# Designing a nanobody against translation initiation factor IF-1

The surface that this nanobody covered on Burkholderiaceae translation initiation factor IF-1 was a patch of beta strands and adjoining loops, with a mixture of nonpolar, polar and charged side chains.

Target sequence: MAKEELIELDGIVDEVLPDSRYRVTLDNGVVVGAYASGRMRKNHIRILAGDRVTLELSVYDLTKGRINFRHKDERAGGGAPRAPMRRR

Starting nanobody: QVQLQESGGGLVQPGGSLRLSCAASGFISSKDQLSWVRQAPGEGREWVSTIRLSDGRRYYADSVEGRFTIARDNVKNTLYLLMDSLKSDDTAVYYCARHIEINPFDFKLYWGQGTQVTVSS

A model of the two together, with the target as the first chain:
């Protein structure tokens, strides 16, 4: 349903919180609370601190966003050339 | 209640400079973020700059980077936007905005009433 002005902004997950909630610093420096979309939760997409994500937000309320995409980490694109790792 | 009051707008020629101020009432926490956002006539709001008080990092939109400087005076509880090399495209109402952190997930957003900046030859 296209009704209000939603924008997409990218950011980095700072902290994973209970109940599929996240603290995210957007690329413009604003820190927001975020939650995974229902489809991401149904597909069991795991989001960790340090992940790059795309959020949908209202231009008039930059305090909450919905994560609709998790970008691939660097292990697939050219980071460390090792197996997927357990990050600490 | 949190209140924000902008000032310092006005009419300026292209290439000119202007300093906007935003006076904030009440206690400002080091967990807050302070921003400038502008809105040209007939357009949506455009984010301009943010200062994150927890670490003092400053962020700028590409359209203003190198020309605008965000700064804060802790003693006076005042946020500034120093605007240099102004262009007609900078004409807008400029709002300050304050993101108050309630907890790691919840923030409240407050807006000022805005101050008009007009860049005209």

The strands included target Leu17, Arg23, Val30 to Val32 and Lys64, while the loops supplied Asn28, Leu62 and Thr63. Numbering is sequential along each chain and follows no antibody scheme. Every structure and binding outcome here was computed, and nothing was measured.

Each round edited the parent sequence, meaning the best binder so far, within its binding loops, CDR1 to CDR3.

## 1. Phe105Thr

Binder Phe105, in CDR3, lay against target Leu17, Arg21, Gly33, Ala34 and Lys64, its backbone hydrogen-bonded to that lysine. With Phe105Thr in place, the binder was predicted to underperform the parent sequence. Threonine touched target Leu17, Tyr22 and Arg23, and binder Asp106 lost its salt bridge. The small side chain probably could not fill the ring's space.

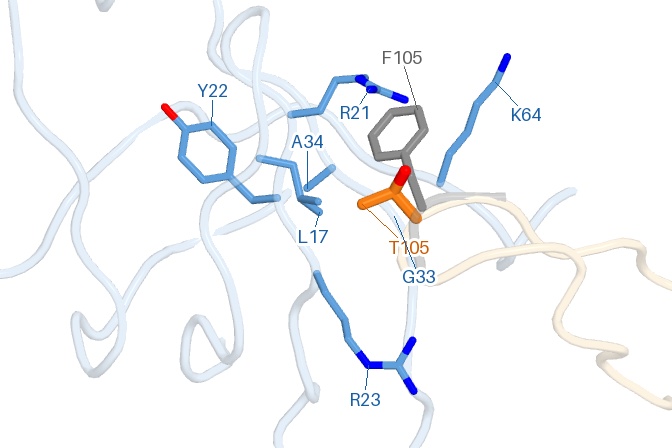
Phe105Thr near target Leu17, Arg21 and Lys64, with the old side chain gray, the new one orange and target residues blue. Throughout, dashed lines are the polar contacts of just the one model drawn; the text goes by what most predictions agree on, which may be fewer bonds.

## 2. Pro104Lys

Binder Pro104, in CDR3, touched target Leu17 and hydrogen-bonded through its backbone to Arg23. The prediction for Pro104Lys, in summary, was an improvement. Lysine kept both contacts and added a salt bridge to target Glu15, which likely explained the gain. The edit was carried forward.

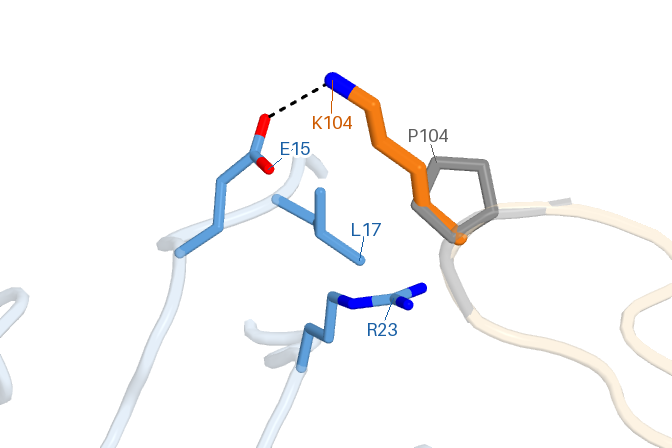
Pro104Lys with target Glu15, Leu17 and Arg23.

## 3. Glu101Leu

In CDR3, binder Glu101 formed a salt bridge with target Arg23. Put briefly, the computed result of Glu101Leu was far worse. The binder could no longer be placed reliably on the target, suggesting that the charge pair had anchored the loop.

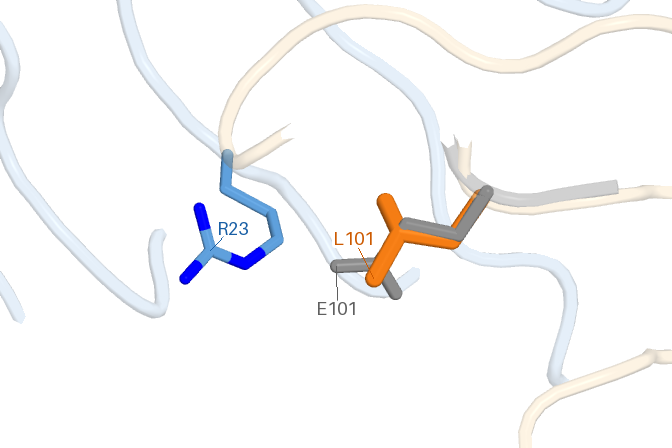
Glu101Leu with target Arg23.

## 4. Asp106Ala

Binder Asp106, also in CDR3, made a salt bridge with target Lys64. After Asp106Ala, affinity was expected to decrease. Alanine held no lasting contact, presumably because a methyl group offered the lysine no polar partner.

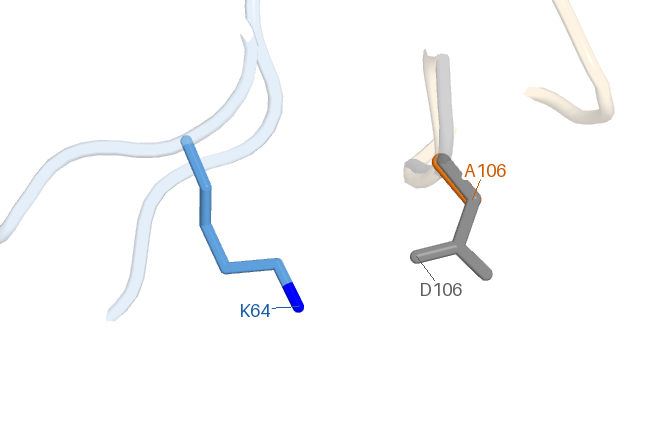
Asp106Ala with target Lys64.

## 5. Arg52Phe

Binder Arg52, in CDR2, hydrogen-bonded to target Thr25. Edited by Arg52Phe, the nanobody was predicted to bind far less strongly. The ring rested on target Gly29 and Val31, while binder His99 lost contact with target Leu62. A rigid aromatic group may have been a poor substitute for a polar one here.

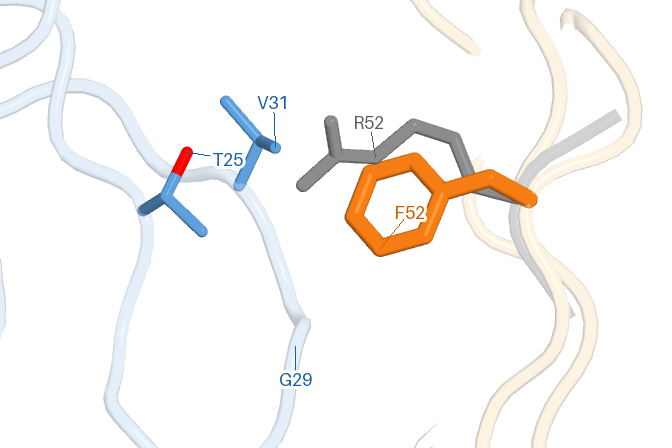
Arg52Phe with target Thr25, Gly29 and Val31.

## 6. His99Gly and Phe107Leu

Within CDR3, binder His99 lay against target Val30 and Leu62, and binder Phe107 covered target Val31, Val32 and Thr63. With His99Gly and Phe107Leu in place, the modelled binder fell short of the parent sequence.

Glycine made no stable contact, and leucine reached only target Thr63, which binder Leu109 now also met. Uncovering the valines probably hurt, although neither edit could be blamed alone.

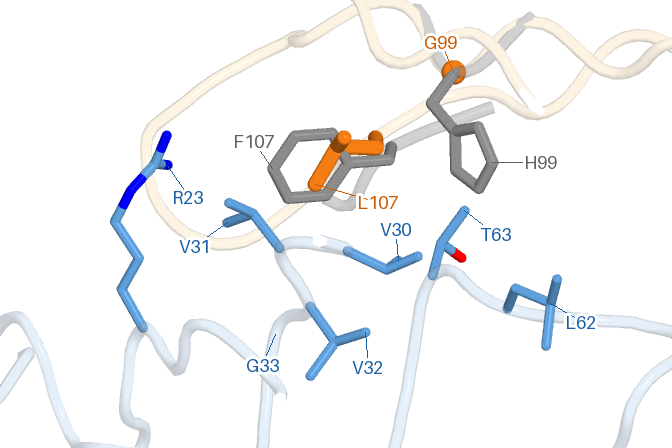
His99Gly and Phe107Leu with target Val30, Val31, Val32, Leu62 and Thr63.

## 7. Leu109Pro

Binder Leu109, in CDR3, only grazed the target from Tyr60 to Thr63. Leu109Pro amounted to a neutral change in predicted binding. Proline and binder His99 both settled against target Thr63, apparently with little net benefit, and the parent sequence kept its leucine.

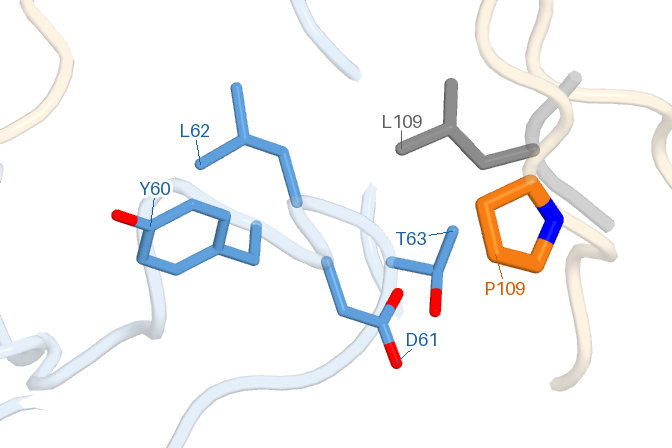
Leu109Pro with target Tyr60, Asp61, Leu62 and Thr63.

## 8. Phe107Arg and Leu109Arg

Binder Phe107 sat on target Val31, Val32 and Thr63, while binder Leu109 skimmed the stretch from Tyr60 to Thr63. In short, Phe107Arg with Leu109Arg was predicted to be much worse. No dependable arrangement of the complex emerged. Burying charge against nonpolar groups is costly and was a plausible cause, but the two effects were not separated.

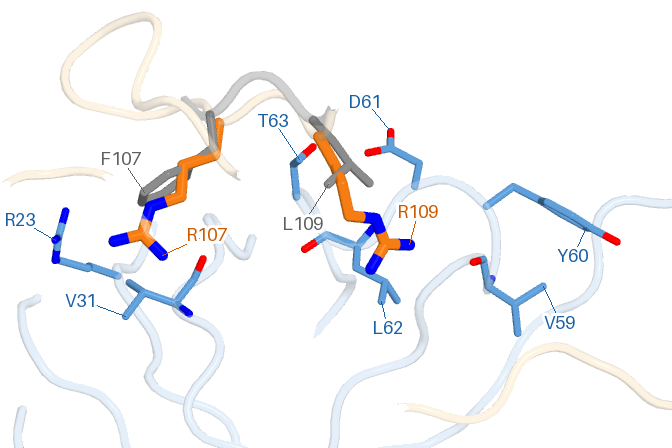
Phe107Arg and Leu109Arg laid onto the earlier design's pose, near target Val31, Tyr60, Leu62 and Thr63.

## 9. Asp106Asn

This round replaced binder Asp106, the salt-bridge partner of target Lys64, with its neutral amide. Following Asp106Asn, affinity was expected to increase.

Asparagine hydrogen-bonded to the same lysine. Binder Thr50 gained a hydrogen bond to the backbone of target Asn28, binder Leu109 replaced His99 against target Leu62, and binder Arg45 left target Tyr60. A polar partner for the lysine seemed sufficient, even without charge. The edit joined Pro104Lys in the parent sequence.

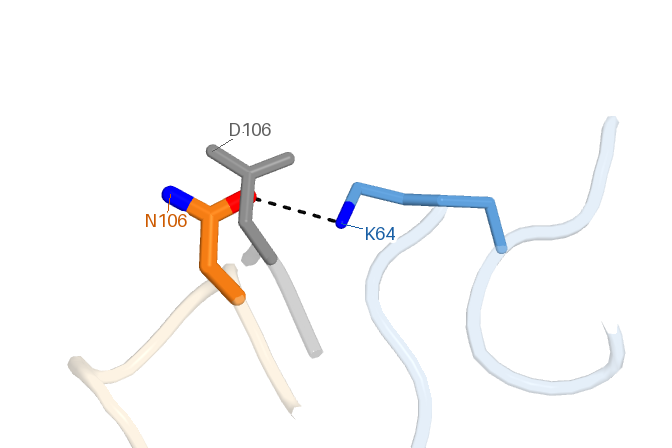
Asp106Asn with target Lys64.

## 10. Asn106Phe

Binder Asn106 now held the hydrogen bond to target Lys64. Once edited by Asn106Phe, the nanobody was modelled as binding less strongly. The ring found no steady partner, and binder Phe105 also lost its hold on the lysine. New framework contacts with target Val59 and Tyr60 apparently did not compensate.

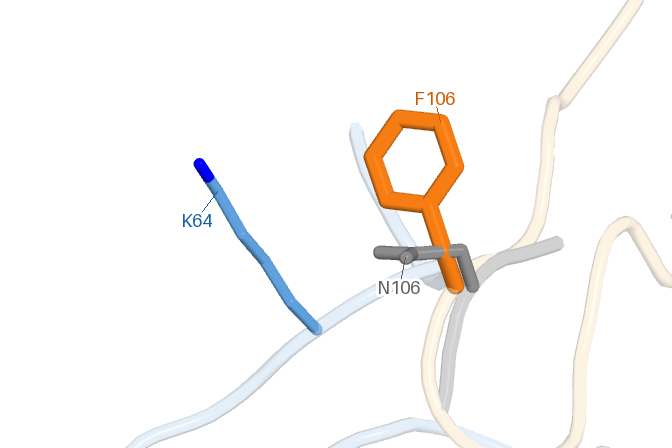
Asn106Phe with target Lys64.

## 11. Arg57Lys

Binder Arg57, in CDR2, had no persistent contact with the target. With Arg57Lys in place, the binder was predicted to match the parent sequence. Lysine was equally unengaged and preserved the charge, which probably explained the tie. Arginine was retained.

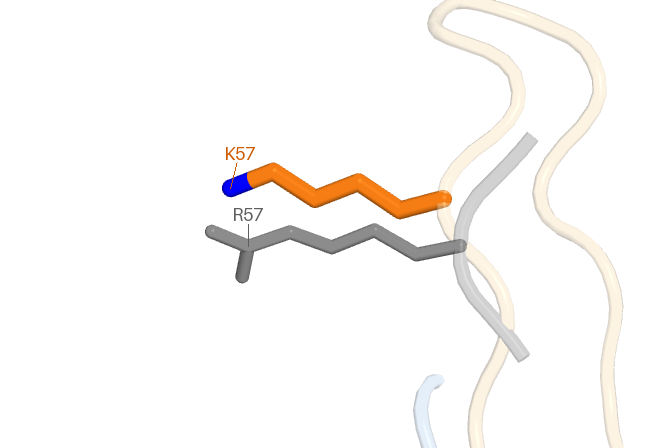
Arg57Lys, with no target residue near enough to be drawn.

## 12. Thr50Ser

Binder Thr50, in CDR2, hydrogen-bonded to the backbone of target Asn28 and rested on Gly29. The computed verdict on Thr50Ser was a setback. Serine only brushed target Asn28 and Val30, the binder shifted, and its Gln33 traded target Val31 for Val30, losing a hydrogen bond. Threonine's methyl group may have kept the hydroxyl positioned.

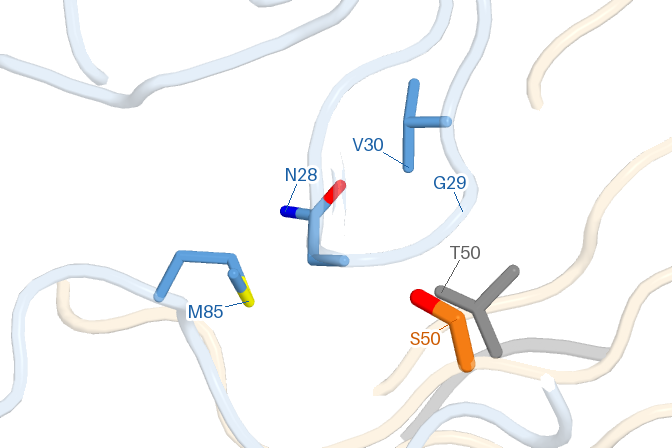
Thr50Ser with target Asn28, Gly29 and Val30.

## 13. Phe105Gly and Asn106Asp

Binder Phe105 contacted target Leu17, Arg21, Gly33 to Tyr35 and Lys64, and binder Asn106 bonded to that lysine. Summed up, Phe105Gly with Asn106Asp was far worse in the prediction.

Glycine scarcely reached the target, aspartate paired with target Arg21, and the binder shifted, losing hydrogen bonds to target Arg23 and Asn28. Round 9 had already favored asparagine over aspartate, and removing the ring likely added to that cost.

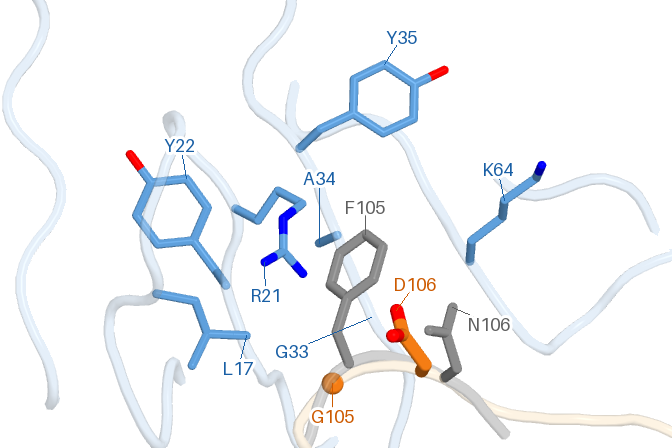
Phe105Gly and Asn106Asp with target Leu17, Arg21, Gly33 and Lys64.

## 14. Arg52Asn and Ser54Arg

In CDR2, binder Arg52 by now only grazed target Thr25 and Gly29, and binder Ser54 had no regular partner. Given Arg52Asn and Ser54Arg, affinity was expected to rise.

Asparagine lightly touched target Gly29 and Val31, and binder Gln33 gained contact with target Val30. The new arginine sat near target Arg23, where like charges would ordinarily repel. The contacts did not readily explain the gain, and neither edit was tested alone. Both were carried forward.

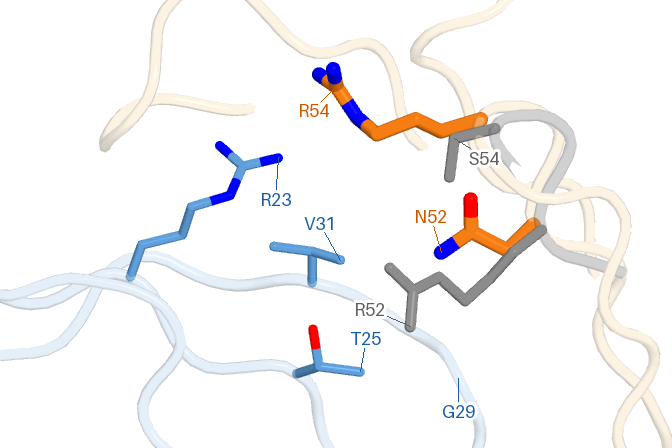
Arg52Asn and Ser54Arg with target Arg23, Thr25, Gly29 and Val31.

## 15. Ser35Phe and His99Phe

Binder Ser35, in CDR1, just reached target Val30, on which binder His99 rested. Carrying Ser35Phe and His99Phe, the nanobody was predicted to bind much less strongly.

Binder Phe99 met target Val30, Leu62 and Thr63, but binder Phe35 found no lasting contact. Binder Thr50 left target Gly29, and binder Phe105 lost its backbone hydrogen bond. Together the rings may have crowded the interface.

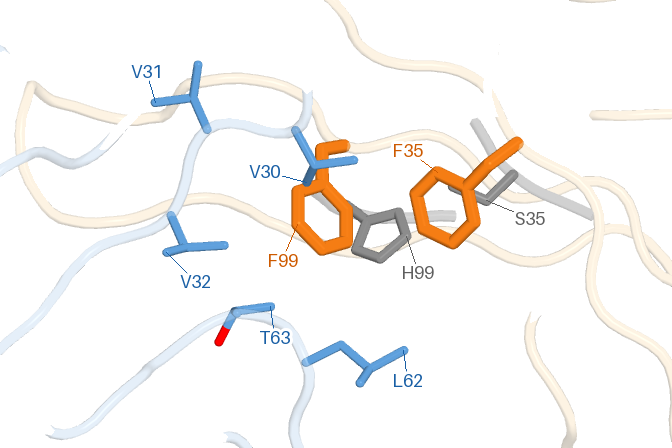
Ser35Phe and His99Phe with target Val30, Leu62 and Thr63.

## 16. Phe105Glu

Binder Phe105 still spanned target Leu17, Arg21, Gly33, Ala34 and Lys64. With Phe105Glu in place, computed binding fell far below that of the parent sequence. Glutamate kept only target Leu17 and Arg21, and binder Asn106 lost its hydrogen bond. Despite the positive charges nearby, this site seemed to prefer a broad nonpolar group.

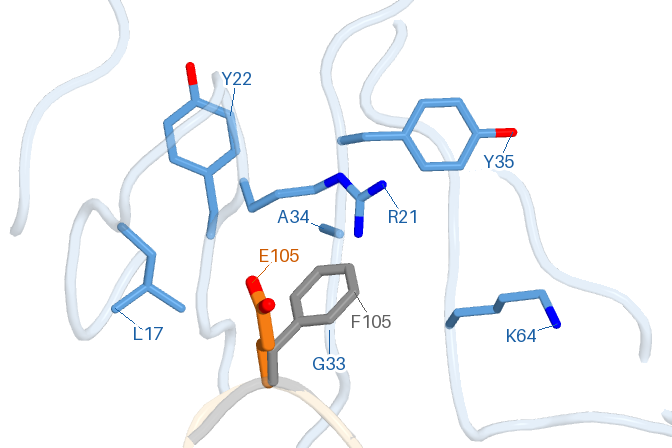
Phe105Glu with target Leu17, Arg21, Gly33, Ala34 and Lys64.

## 17. Phe107Met

Binder Phe107 lay over target Val31, Val32 and Thr63. Overall, Phe107Met was a predicted setback. Methionine touched the same residues, though binder Leu109 lost target Leu62 and contacts appeared with target Tyr60 and Gly29. A flexible chain perhaps fitted less snugly than a flat ring.

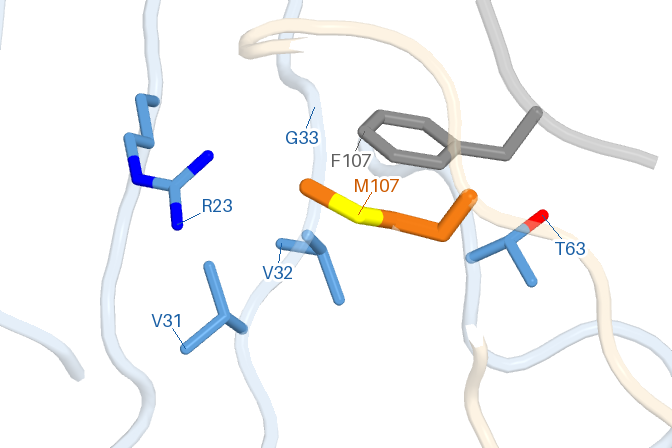
Phe107Met with target Val31, Val32 and Thr63.

## 18. Lys104Tyr

Binder Lys104 paired with target Glu15, touched Leu17 and bonded through its backbone to Arg23. Put simply, Lys104Tyr was predicted to be far worse. Only the backbone hydrogen bond survived, suggesting that lysine's charge and slender nonpolar stem had both been useful.

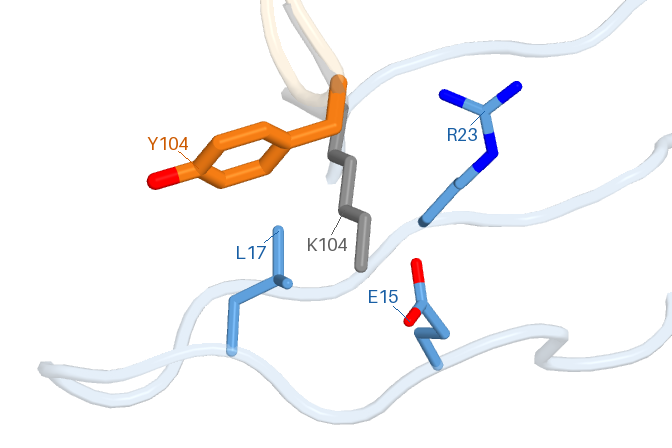
Lys104Tyr with target Glu15, Leu17 and Arg23.

## What this target wanted from a binder

The best design combined Arg52Asn, Ser54Arg, Pro104Lys and Asp106Asn. It was predicted to bind far better than the starting nanobody, and its interface was modelled with confidence.

Final nanobody: QVQLQESGGGLVQPGGSLRLSCAASGFISSKDQLSWVRQAPGEGREWVSTINLRDGRRYYADSVEGRFTIARDNVKNTLYLLMDSLKSDDTAVYYCARHIEINKFNFKLYWGQGTQVTVSS

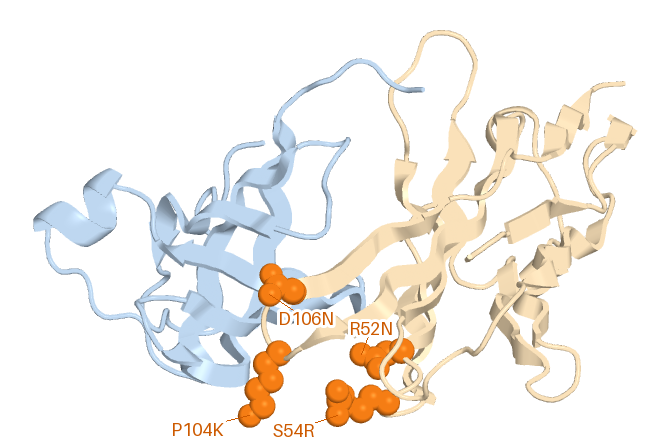
The final complex, with the target pale blue, the binder pale orange and side chains that differ from the start as orange spheres.

The predictions favored an interface carried mainly by CDR3. They preferred phenylalanine at binder position 105, among target Leu17, Gly33 and Ala34, and at 107, over target Val31, Val32 and Thr63. Around these rings they favored an acid at binder position 101 for target Arg23, lysine at 104 for target Glu15, and a neutral amide at 106 for target Lys64.

Outside CDR3, threonine was preferred to serine at binder position 50, beside target Asn28 and Gly29. Binder Asn52 and Arg54 were supported only as a pair. Binder Gln33, Trp47 and Tyr59 also contacted the target but were never edited, while positions 57 and 109 each tolerated a substitution.

The predictions disfavored shrinking or charging the binder's phenylalanines, removing the polar partners at 101, 104 and 106, and adding rings at 52 or at 35 and 99 together. New contacts alone were a poor guide, since several edits gained some and still lowered predicted binding.